Designing a minibinder for a DUF3127 protein

The target is the DUF3127 domain-containing protein from Bacteroides gallinaceum.

Target sequence: MSFEIGGKIIAVLDKRNGISASTNTPWSVQQYVIETHEQYPKKLCFDVFGEDKINQFNIQIGEELTVYFDINAREYQGRWYNSFRAWKVERTTSQPSIPAQPVIDDEKDELDILFGSSEEEPPF

Starting binder sequence: SNETAEDIFDAFYELFFLVERRFKEEGPSEELIRQGEQRFEEWVARAERWLAENAGRMSDDEIEDFLYQMGRAVAIFGNLMDQIARALAALLQ

Predicted structure:
Amino acid sequence: MSFEIGGKIIAVLDKRNGISASTNTPWSVQQYVIETHEQYPKKLCFDVFGEDKINQFNIQIGEELTVYFDINAREYQGRWYNSFRAWKVERTTSQPSIPAQPVIDDEKDELDILFGSSEEEPPF
Amino acid sequence: SNETAEDIFDAFYELFFLVERRFKEEGPSEELIRQGEQRFEEWVARAERWLAENAGRMSDDEIEDFLYQMGRAVAIFGNLMDQIARALAALLQ
């Protein structure tokens, strides 16, 4: 099951590190807070686990991201503790950089969504 | 022993709830910080010992999940300790 949230990174919490002596495996975790752009913004504190993923995701305060995460919960004495672990991020403001090419023929209007075959509404 | 991974993390949340409740009822103090940190170090050692005893019977995914849950425990307990320390500093000013 896939969960996702889009918004602005408003906090980068302290990175925590260790080495498991029993497995001789280094571990790292860092928590972040993302805030949505809805009329009543929502905040999610999520985890990134593993040095490679923390470095690969390279999440900075102020970035606009879509975060893909798993959810879980643990109960203790009637109290529930949620966890949100990110496994993928995408930049919502990034665009692929493709050199402009002269169009020998006109670009077709196939990007034109008004042909009635489009289910999406114009974002205006 | 018949201790499970669930028992290990139950013990963490027991410690977390105890420190959180003491903070709310008694306020911040150096003693609460010291005792919390000592008990947390003991919990980490317990979790590492459990993992050493059980890792040979666990899949790689189970070991990774255990390490994730440990790391998460370090993060959330550290956040609580930081909150108590900030409250203590504000009180002493």
């Amino acid at each position: 099951m896939s969960f996702e949230i889009g918004g602005k990174i408003i906090a980068v919490l302290d990175k925590r590190n260790g080495i498991s002596a029993s497995t001789n495996t280094p571990w790292s975790v860092q928590q972040y807070v993302i805030e949505t752009h809805e009329q009543y913004p929502k905040k999610l504190c999520f985890d990134v686990f593993g040095e490679d993923k923390i470095n690969q995701f390279n999440i900075q305060i102020g970035e606009e991201l879509t975060v893909y995460f798993d959810i879980n919960a643990r109960e203790y004495q009637g109290r529930w503790y949620n966890s949100f672990r990110a496994w993928k991020v995408e930049r919502t403001t990034s665009q692929p950089s493709i050199p402009a090419q002269p169009v020998i023929d006109d670009e077709k209007d196939e990007l034109d969504i008004l042909f009635g075959s489009s289910e999406e509404e114009p974002p205006f | 022993s018949n201790e499970t991974a669930e028992d290990i993390f139950d013990a963490f949340y027991e410690l977390f709830f105890l420190v959180e409740r003491r903070f709310k009822e008694e306020g911040p103090s150096e003693e609460l910080i010291r005792q919390g940190e000592q008990r947390f170090e003991e919990w980490v050692a317990r979790a590492e010992r459990w993992l050493a005893e059980n890792a040979g019977r666990m899949s790689d995914d189970e070991i990774e999940d255990f390490l994730y849950q440990m790391g998460r425990a370090v993060a959330i307990f550290g956040n609580l300790m930081d909150q108590i320390a900030r409250a203590l500093a504000a009180l002493l000013q």

All structures here come from a model, and the effects on binding are predicted from them rather than measured.

What happens if the starting binder, our first reference for comparison, has D replaced by P at position 10, in helix 1?

Result: The mutant is expected to be a weaker binder. Binder D10 forms a salt bridge with target R74 and rests against Y76, whereas the proline meets target W27 in a shifted pose. The bridge from binder E20 to target R79 also disappears. Proline removes the charge and tends to disturb helices, and either could be responsible.

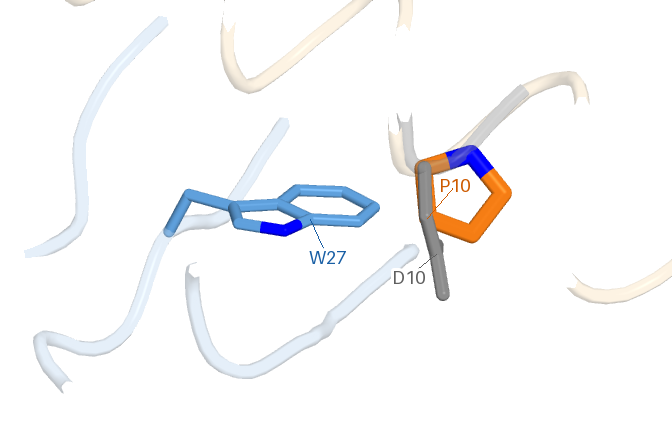
D to P at binder position 10 near target W27, with the old side chain gray, the new one orange and target residues blue. Each close-up shows one of several predicted models, with close polar atoms joined by dashes; the discussion ignores those that don't recur across predictions.

What about A to E at position 11, E to N at 48 and R to H at 72, one in each helix?

Result: The predicted effect is positive, and this mutant becomes the reference. Binder position 11 stays off the target, while N48 gives up the glutamate's hydrogen bonds to target S20, A21 and S22. Binder H72 trades a salt bridge with target D47 for a hydrogen bond and still lies against S83. Elsewhere, binder F17 gains packing with target Y76 and Y81, and binder L67 with target F49. No single replacement can take the credit.

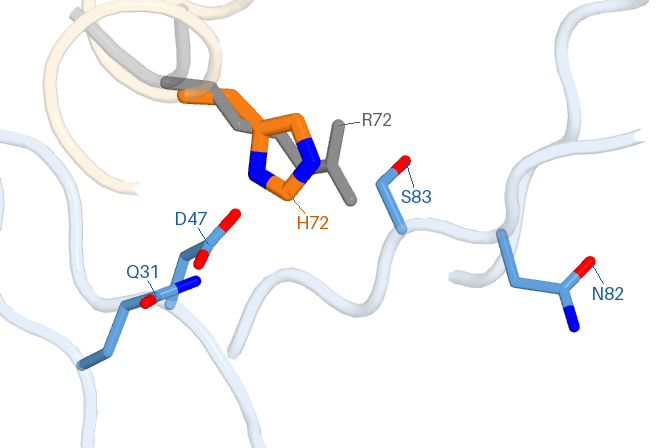
R to H at binder position 72, with target Q31, D47, N82 and S83.

How does A to K at position 75, in helix 3, compare?

Result: By the model, this mutant is far less likely to bind. Binder A75 sits against target Q31, and with lysine there the binder cannot be placed reliably. A long, charged side chain probably does not fit where a methyl group did.

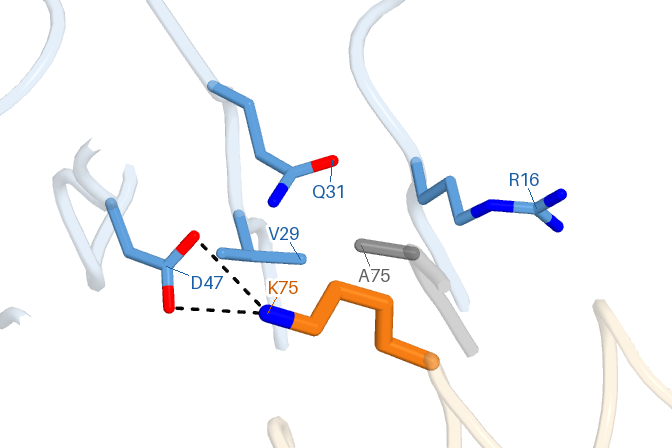
A to K at binder position 75, with target R16, V29, Q31 and D47.

Suppose we change E to S at position 14, F to Y at 17 and A to H at 52. What follows?

Result: A much weaker binder is expected. In the reference, binder E14 and F17 both lean on target Y76 from helix 1. The mutant docks differently, with its S14 and Y17 at target W27, and its H52 loses the alanine's light touch on target S22. Leaving the target's tyrosine surface may be the cost, though we cannot tell which replacement drives the move.

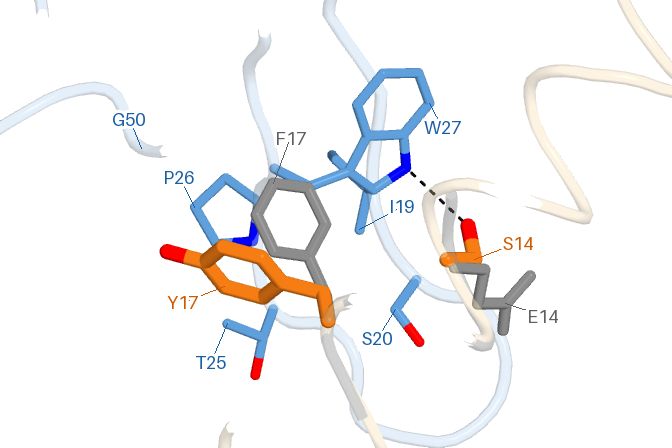
E to S at binder position 14 and F to Y at 17, overlaid near target S20, W27 and G50.

What do you expect from E to H at position 6, E to L at 64 and A to N at 75?

Result: The predicted effect is strongly negative, and no dependable pose emerges. Binder E6 only grazes target R74, but E64 pairs with target R85, which leucine cannot do. Asparagine also adds bulk beside target Q31. The changes at 64 and 75 are therefore the likelier suspects.

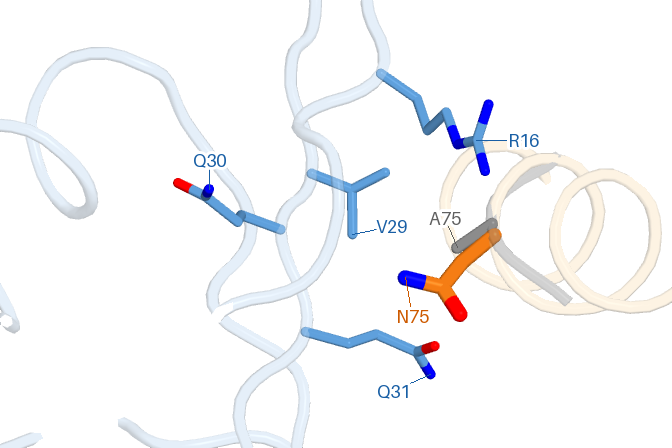
A to N at binder position 75, laid onto the reference pose near target R16, V29 and Q31.

And G to D at position 71, in helix 3?

Result: This is expected to be a far weaker binder. Binder G71 just brushes target W27, V29 and F49, and the mutant has no convincing placement. Pressing a carboxylate against this hydrophobic patch would strip away its water with little in return, a plausible reason for the loss.

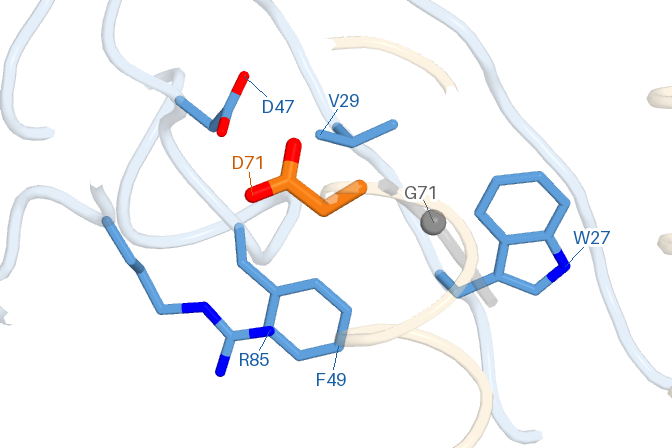
G to D at binder position 71, with target W27, V29, D47, F49 and R85.

One turn back along that helix, what does Y to S at position 68 do?

Result: Binding becomes much less likely, by the model. Binder Y68 hydrogen-bonds to target D47 and lays its ring against D47, F49 and R85. Serine holds none of these contacts, the pose shifts, and binder E64 loses target R85. A hydroxyl alone seems insufficient without the ring's reach and surface.

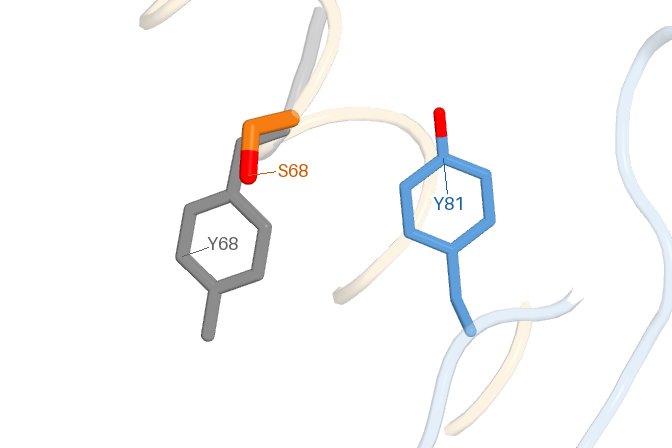
Y to S at binder position 68, overlaid near target Y81.

How does the binder fare with F to L at position 9, L to A at 67 and I to T at 76?

Result: The predicted effect is negative. Binder L9 still meets target R74. Binder A67 keeps target F49 but loses S20, and T76 loses a faint contact with target Q31. Reduced packing along helix 3 may outweigh the gains elsewhere, which include the returning bridge from binder E20 to target R79.

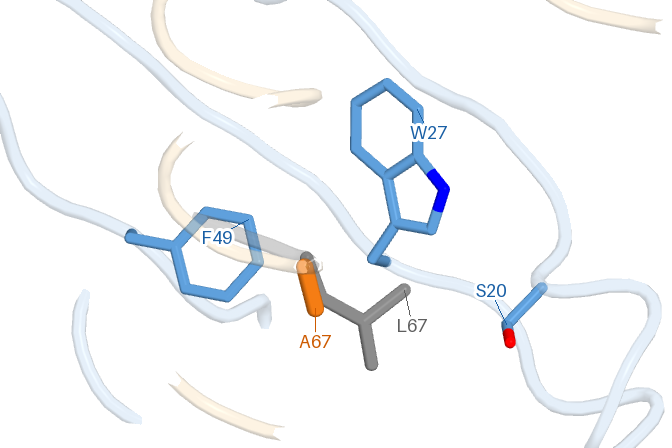
L to A at binder position 67, with target S20, W27 and F49.

What comes of F to E at position 17, in helix 1?

Result: The mutant is expected to be a stronger binder, and it is our new reference. Binder E17 keeps the phenylalanine's packing against target Y76 and Y81, though not R79, and adds a hydrogen bond to Y81. Binder F16 now reaches target Y81, and binder E20 bridges to target R79. Glutamate may suit this spot because its carbon stem can lie against tyrosine rings while its tip accepts a hydrogen bond.

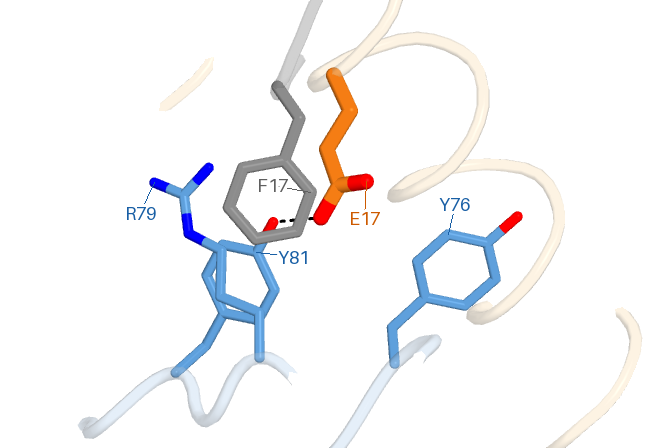
F to E at binder position 17, with target Y76, R79 and Y81.

Consider E to K at position 41, N to Y at 48 and E to F at 64. Which way does it go?

Result: The model makes binding far less likely and finds no reliable pose. Binder E41 has no lasting target contact, but N48 now hydrogen-bonds to the backbone of target A21, and E64 bridges to target R85. Large rings could disrupt both sites, and phenylalanine cannot supply the negative charge.

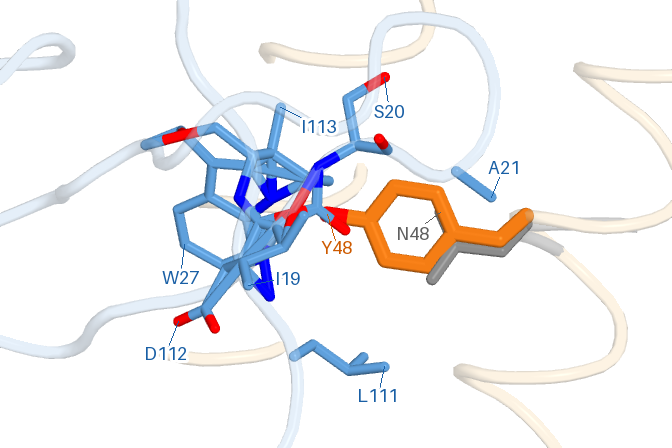
N to Y at binder position 48, laid onto the reference pose near target I19, S20, A21 and W27.

What about V to Q at position 44, L to E at 67 and D to N at 82?

Result: The predicted effect is about neutral, so the reference stays. Binder position 44 remains out of contact. Binder E67 hydrogen-bonds to target S20 and S22 while still touching F49. Binder N82 turns a like-charge encounter with target D14 into a hydrogen bond, but target R16 loses its salt bridge to this position and its hydrogen bond to binder N79. The gains and losses may cancel.

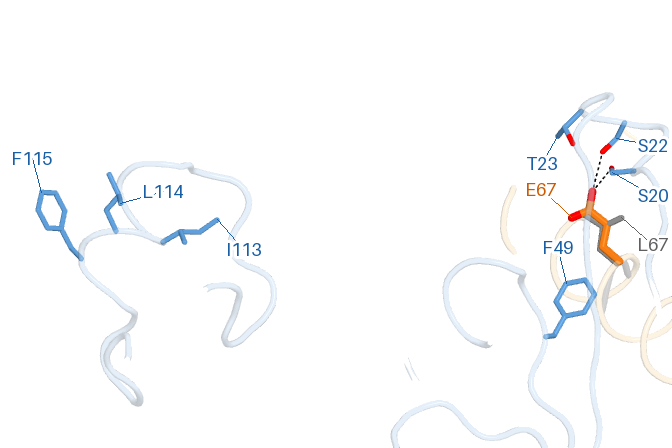
L to E at binder position 67, with target S20, S22, T23 and F49.

What is the effect of E to D at position 64, in helix 3?

Result: A much weaker binder is expected. Aspartate keeps the charge but is one carbon shorter, and the salt bridge to target R85 is gone. The pose shifts, and binder L51 leaves target S22. Since this replacement comes alone, it suggests that the acid needs glutamate's full reach.

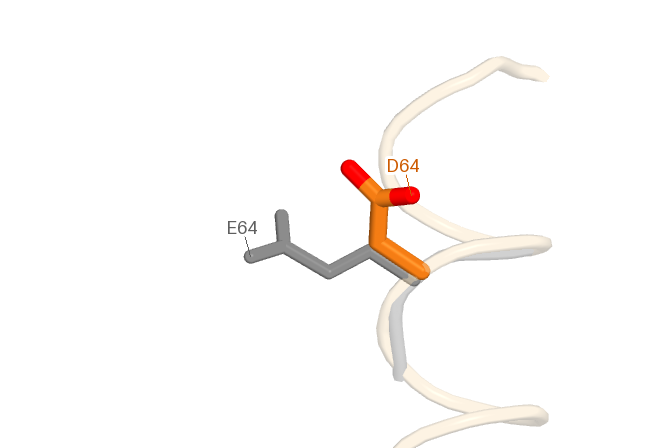
E to D at binder position 64, overlaid, with no target residue near enough to draw.

How about F to V at position 16, N to M at 48 and N to Y at 79?

Result: The predicted effect is large and negative. In the reference, binder F16 lies against target Y81, binder N48 bonds to the backbone of target A21, and binder N79 hydrogen-bonds to target R16 and Q31. The replacements could disturb any of these, and without a trustworthy mutant pose we cannot say which matters.

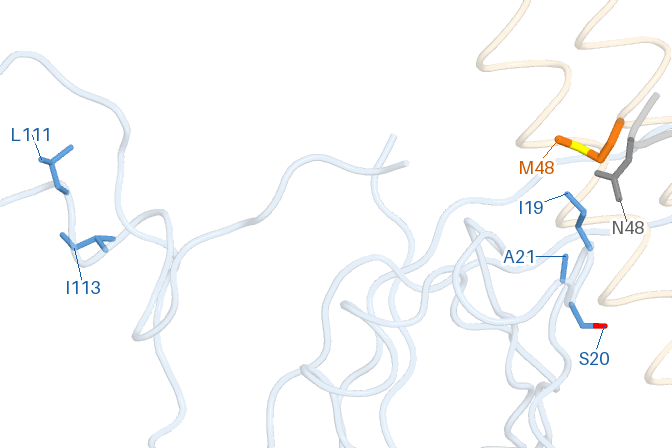
N to M at binder position 48, with target I19, S20 and A21.

Where do E to P at position 17, A to K at 52 and L to R at 67 take us?

Result: This mutant is less likely to bind, by the model. Binder K52 meets target S22, and R67 hydrogen-bonds to the backbone of target P26. However, binder P17 loses the hydrogen bond to target Y81 and most of the packing, and binder F16 and L51 lose contacts too. Proline within helix 1 is a reasonable suspect, though it is not tested alone.

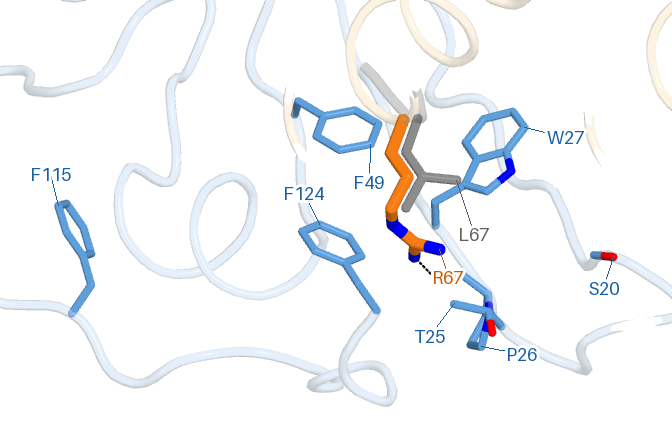
L to R at binder position 67, with target S20, P26, W27 and F49.

What happens with L to E at position 67, G to A at 71 and D to N at 82, all in helix 3?

Result: By the model, this mutant is more likely to bind, and all three replacements enter the reference. As before, binder E67 hydrogen-bonds to target S20 and S22, and binder N82 to target D14. Binder A71 now settles against target W27, V29 and F49, which glycine scarcely reaches. The other two replacements were neutral alongside V to Q at 44, so the added methyl group probably makes the difference, by filling a hydrophobic gap and perhaps steadying the helix.

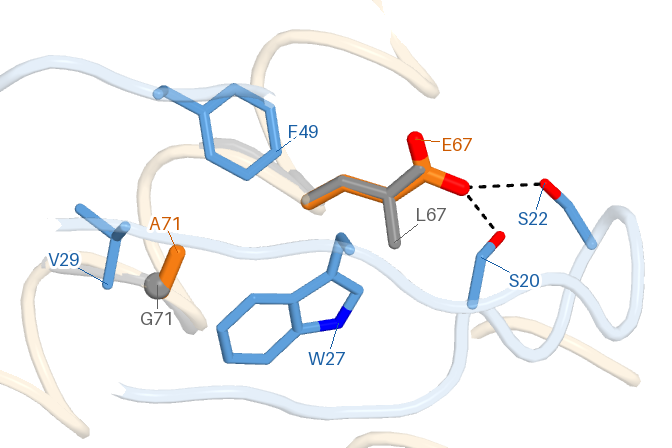
L to E at binder position 67 and G to A at 71, overlaid near target S20, S22, W27, V29 and F49.

What would you predict for R to V at position 34, E to I at 64 and E to W at 67?

Result: It is expected to be a far weaker binder. Binder position 34 stays off the target, I64 cannot bridge to target R85, and W67 exchanges the bonds to the target serines for contact with target W27. The pose moves, and binder Y68 loses its hydrogen bond to target D47. Added hydrophobic contact apparently does not make up for these polar links.

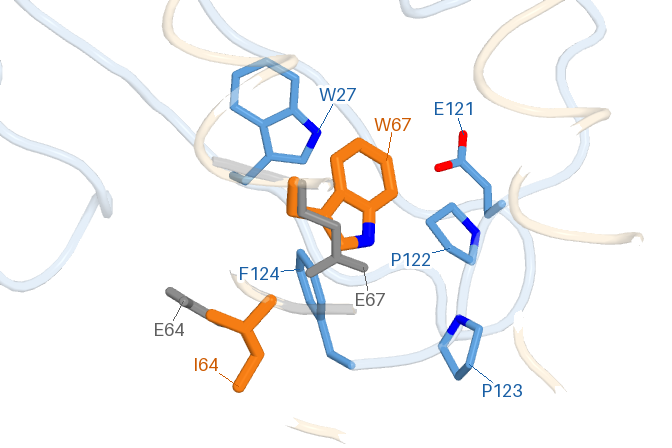
E to I at binder position 64 and E to W at 67, overlaid near target W27 and E121 to F124.

And E to V at position 37, A to M at 89 and Q to G at 93?

Result: Predicted binding is essentially unchanged, and the reference stays. These positions lie in helix 2, in helix 3 and at the binder's end. None holds a steady target contact before or after, which probably explains the indifference.

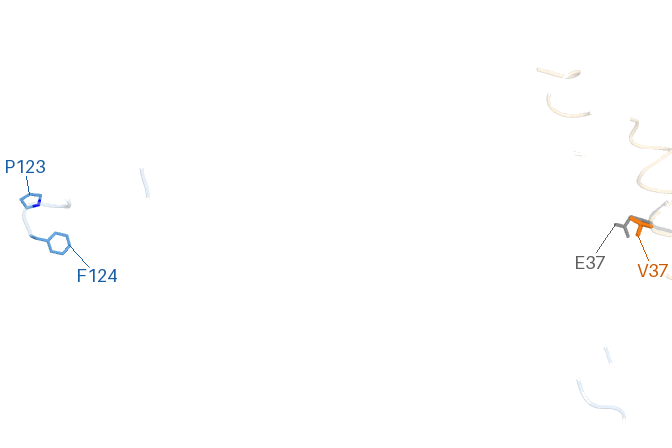
E to V at binder position 37, with target P123 and F124.

What follows from E to P at position 17, A to G at 71 and N to Q at 82?

Result: The predicted effect is negative. Binder Q82 hydrogen-bonds to both target D14 and R16, but binder P17 loses the bond to target Y81, and G71 again only skims the hydrophobic patch. Either loss, or both, may outweigh the added contacts.

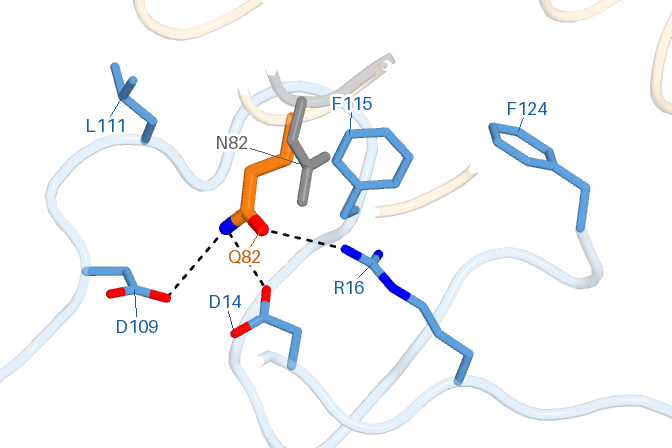
N to Q at binder position 82, with target D14 and R16.

What does F to L at position 9, in helix 1, do on its own?

Result: The mutant is about as likely to bind as the reference, by the model, and is not kept. Leucine rests against target R74 as phenylalanine does, and binder E6 gains a salt bridge to that arginine. The ring seems dispensable, which hints that the earlier loss involving this replacement came from position 67 or 76.

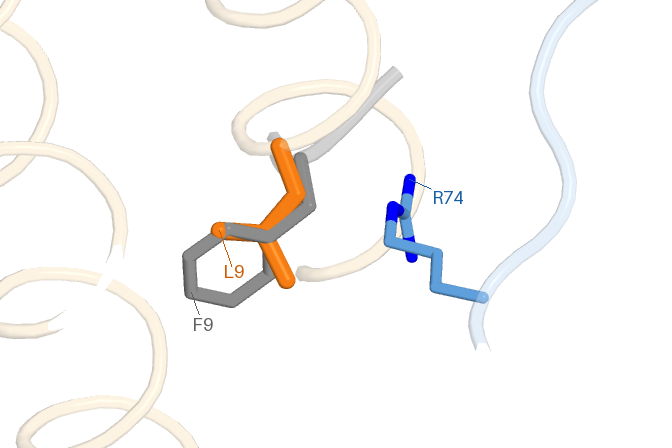
F to L at binder position 9, with target R74.

The best design overall is thus the reference that acquired A71, and it is expected to be a much stronger binder than the start. It carries A to E at position 11, F to E at 17, E to N at 48, L to E at 67, G to A at 71, R to H at 72 and D to N at 82.

Final binder sequence: SNETAEDIFDEFYELFELVERRFKEEGPSEELIRQGEQRFEEWVARANRWLAENAGRMSDDEIEDFEYQMAHAVAIFGNLMNQIARALAALLQ

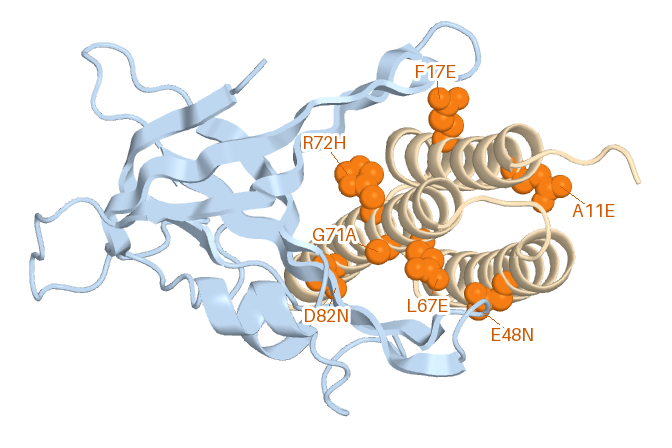
The whole final complex, with the target pale blue, the binder pale orange and side chains that differ from the start as orange spheres.

So what does this target want from a binder? The predictions favor a close fit of helix 3 across its strands, with alanine at binder position 71 against target W27, V29 and F49, and alanine at 75 against target Q31. They favor tyrosine at binder position 68, spanning target D47, F49 and R85, and glutamate at 64, long enough to pair with target R85. Polar partners surround this core, though their separate contributions are untested: binder E67 for target S20 and S22, binder H72 for target D47, and binder N82 for target D14.

On helix 1, the predictions favor glutamate at position 17, packing against target Y76 and Y81 and hydrogen-bonding to the latter, with binder Y13 and F16 alongside and E20 paired with target R79. Either phenylalanine or leucine serves at binder position 9. The predictions argue against proline in helix 1, a shorter or uncharged residue at 64, serine in place of the ring at 68, and larger, charged side chains at 71 or 75.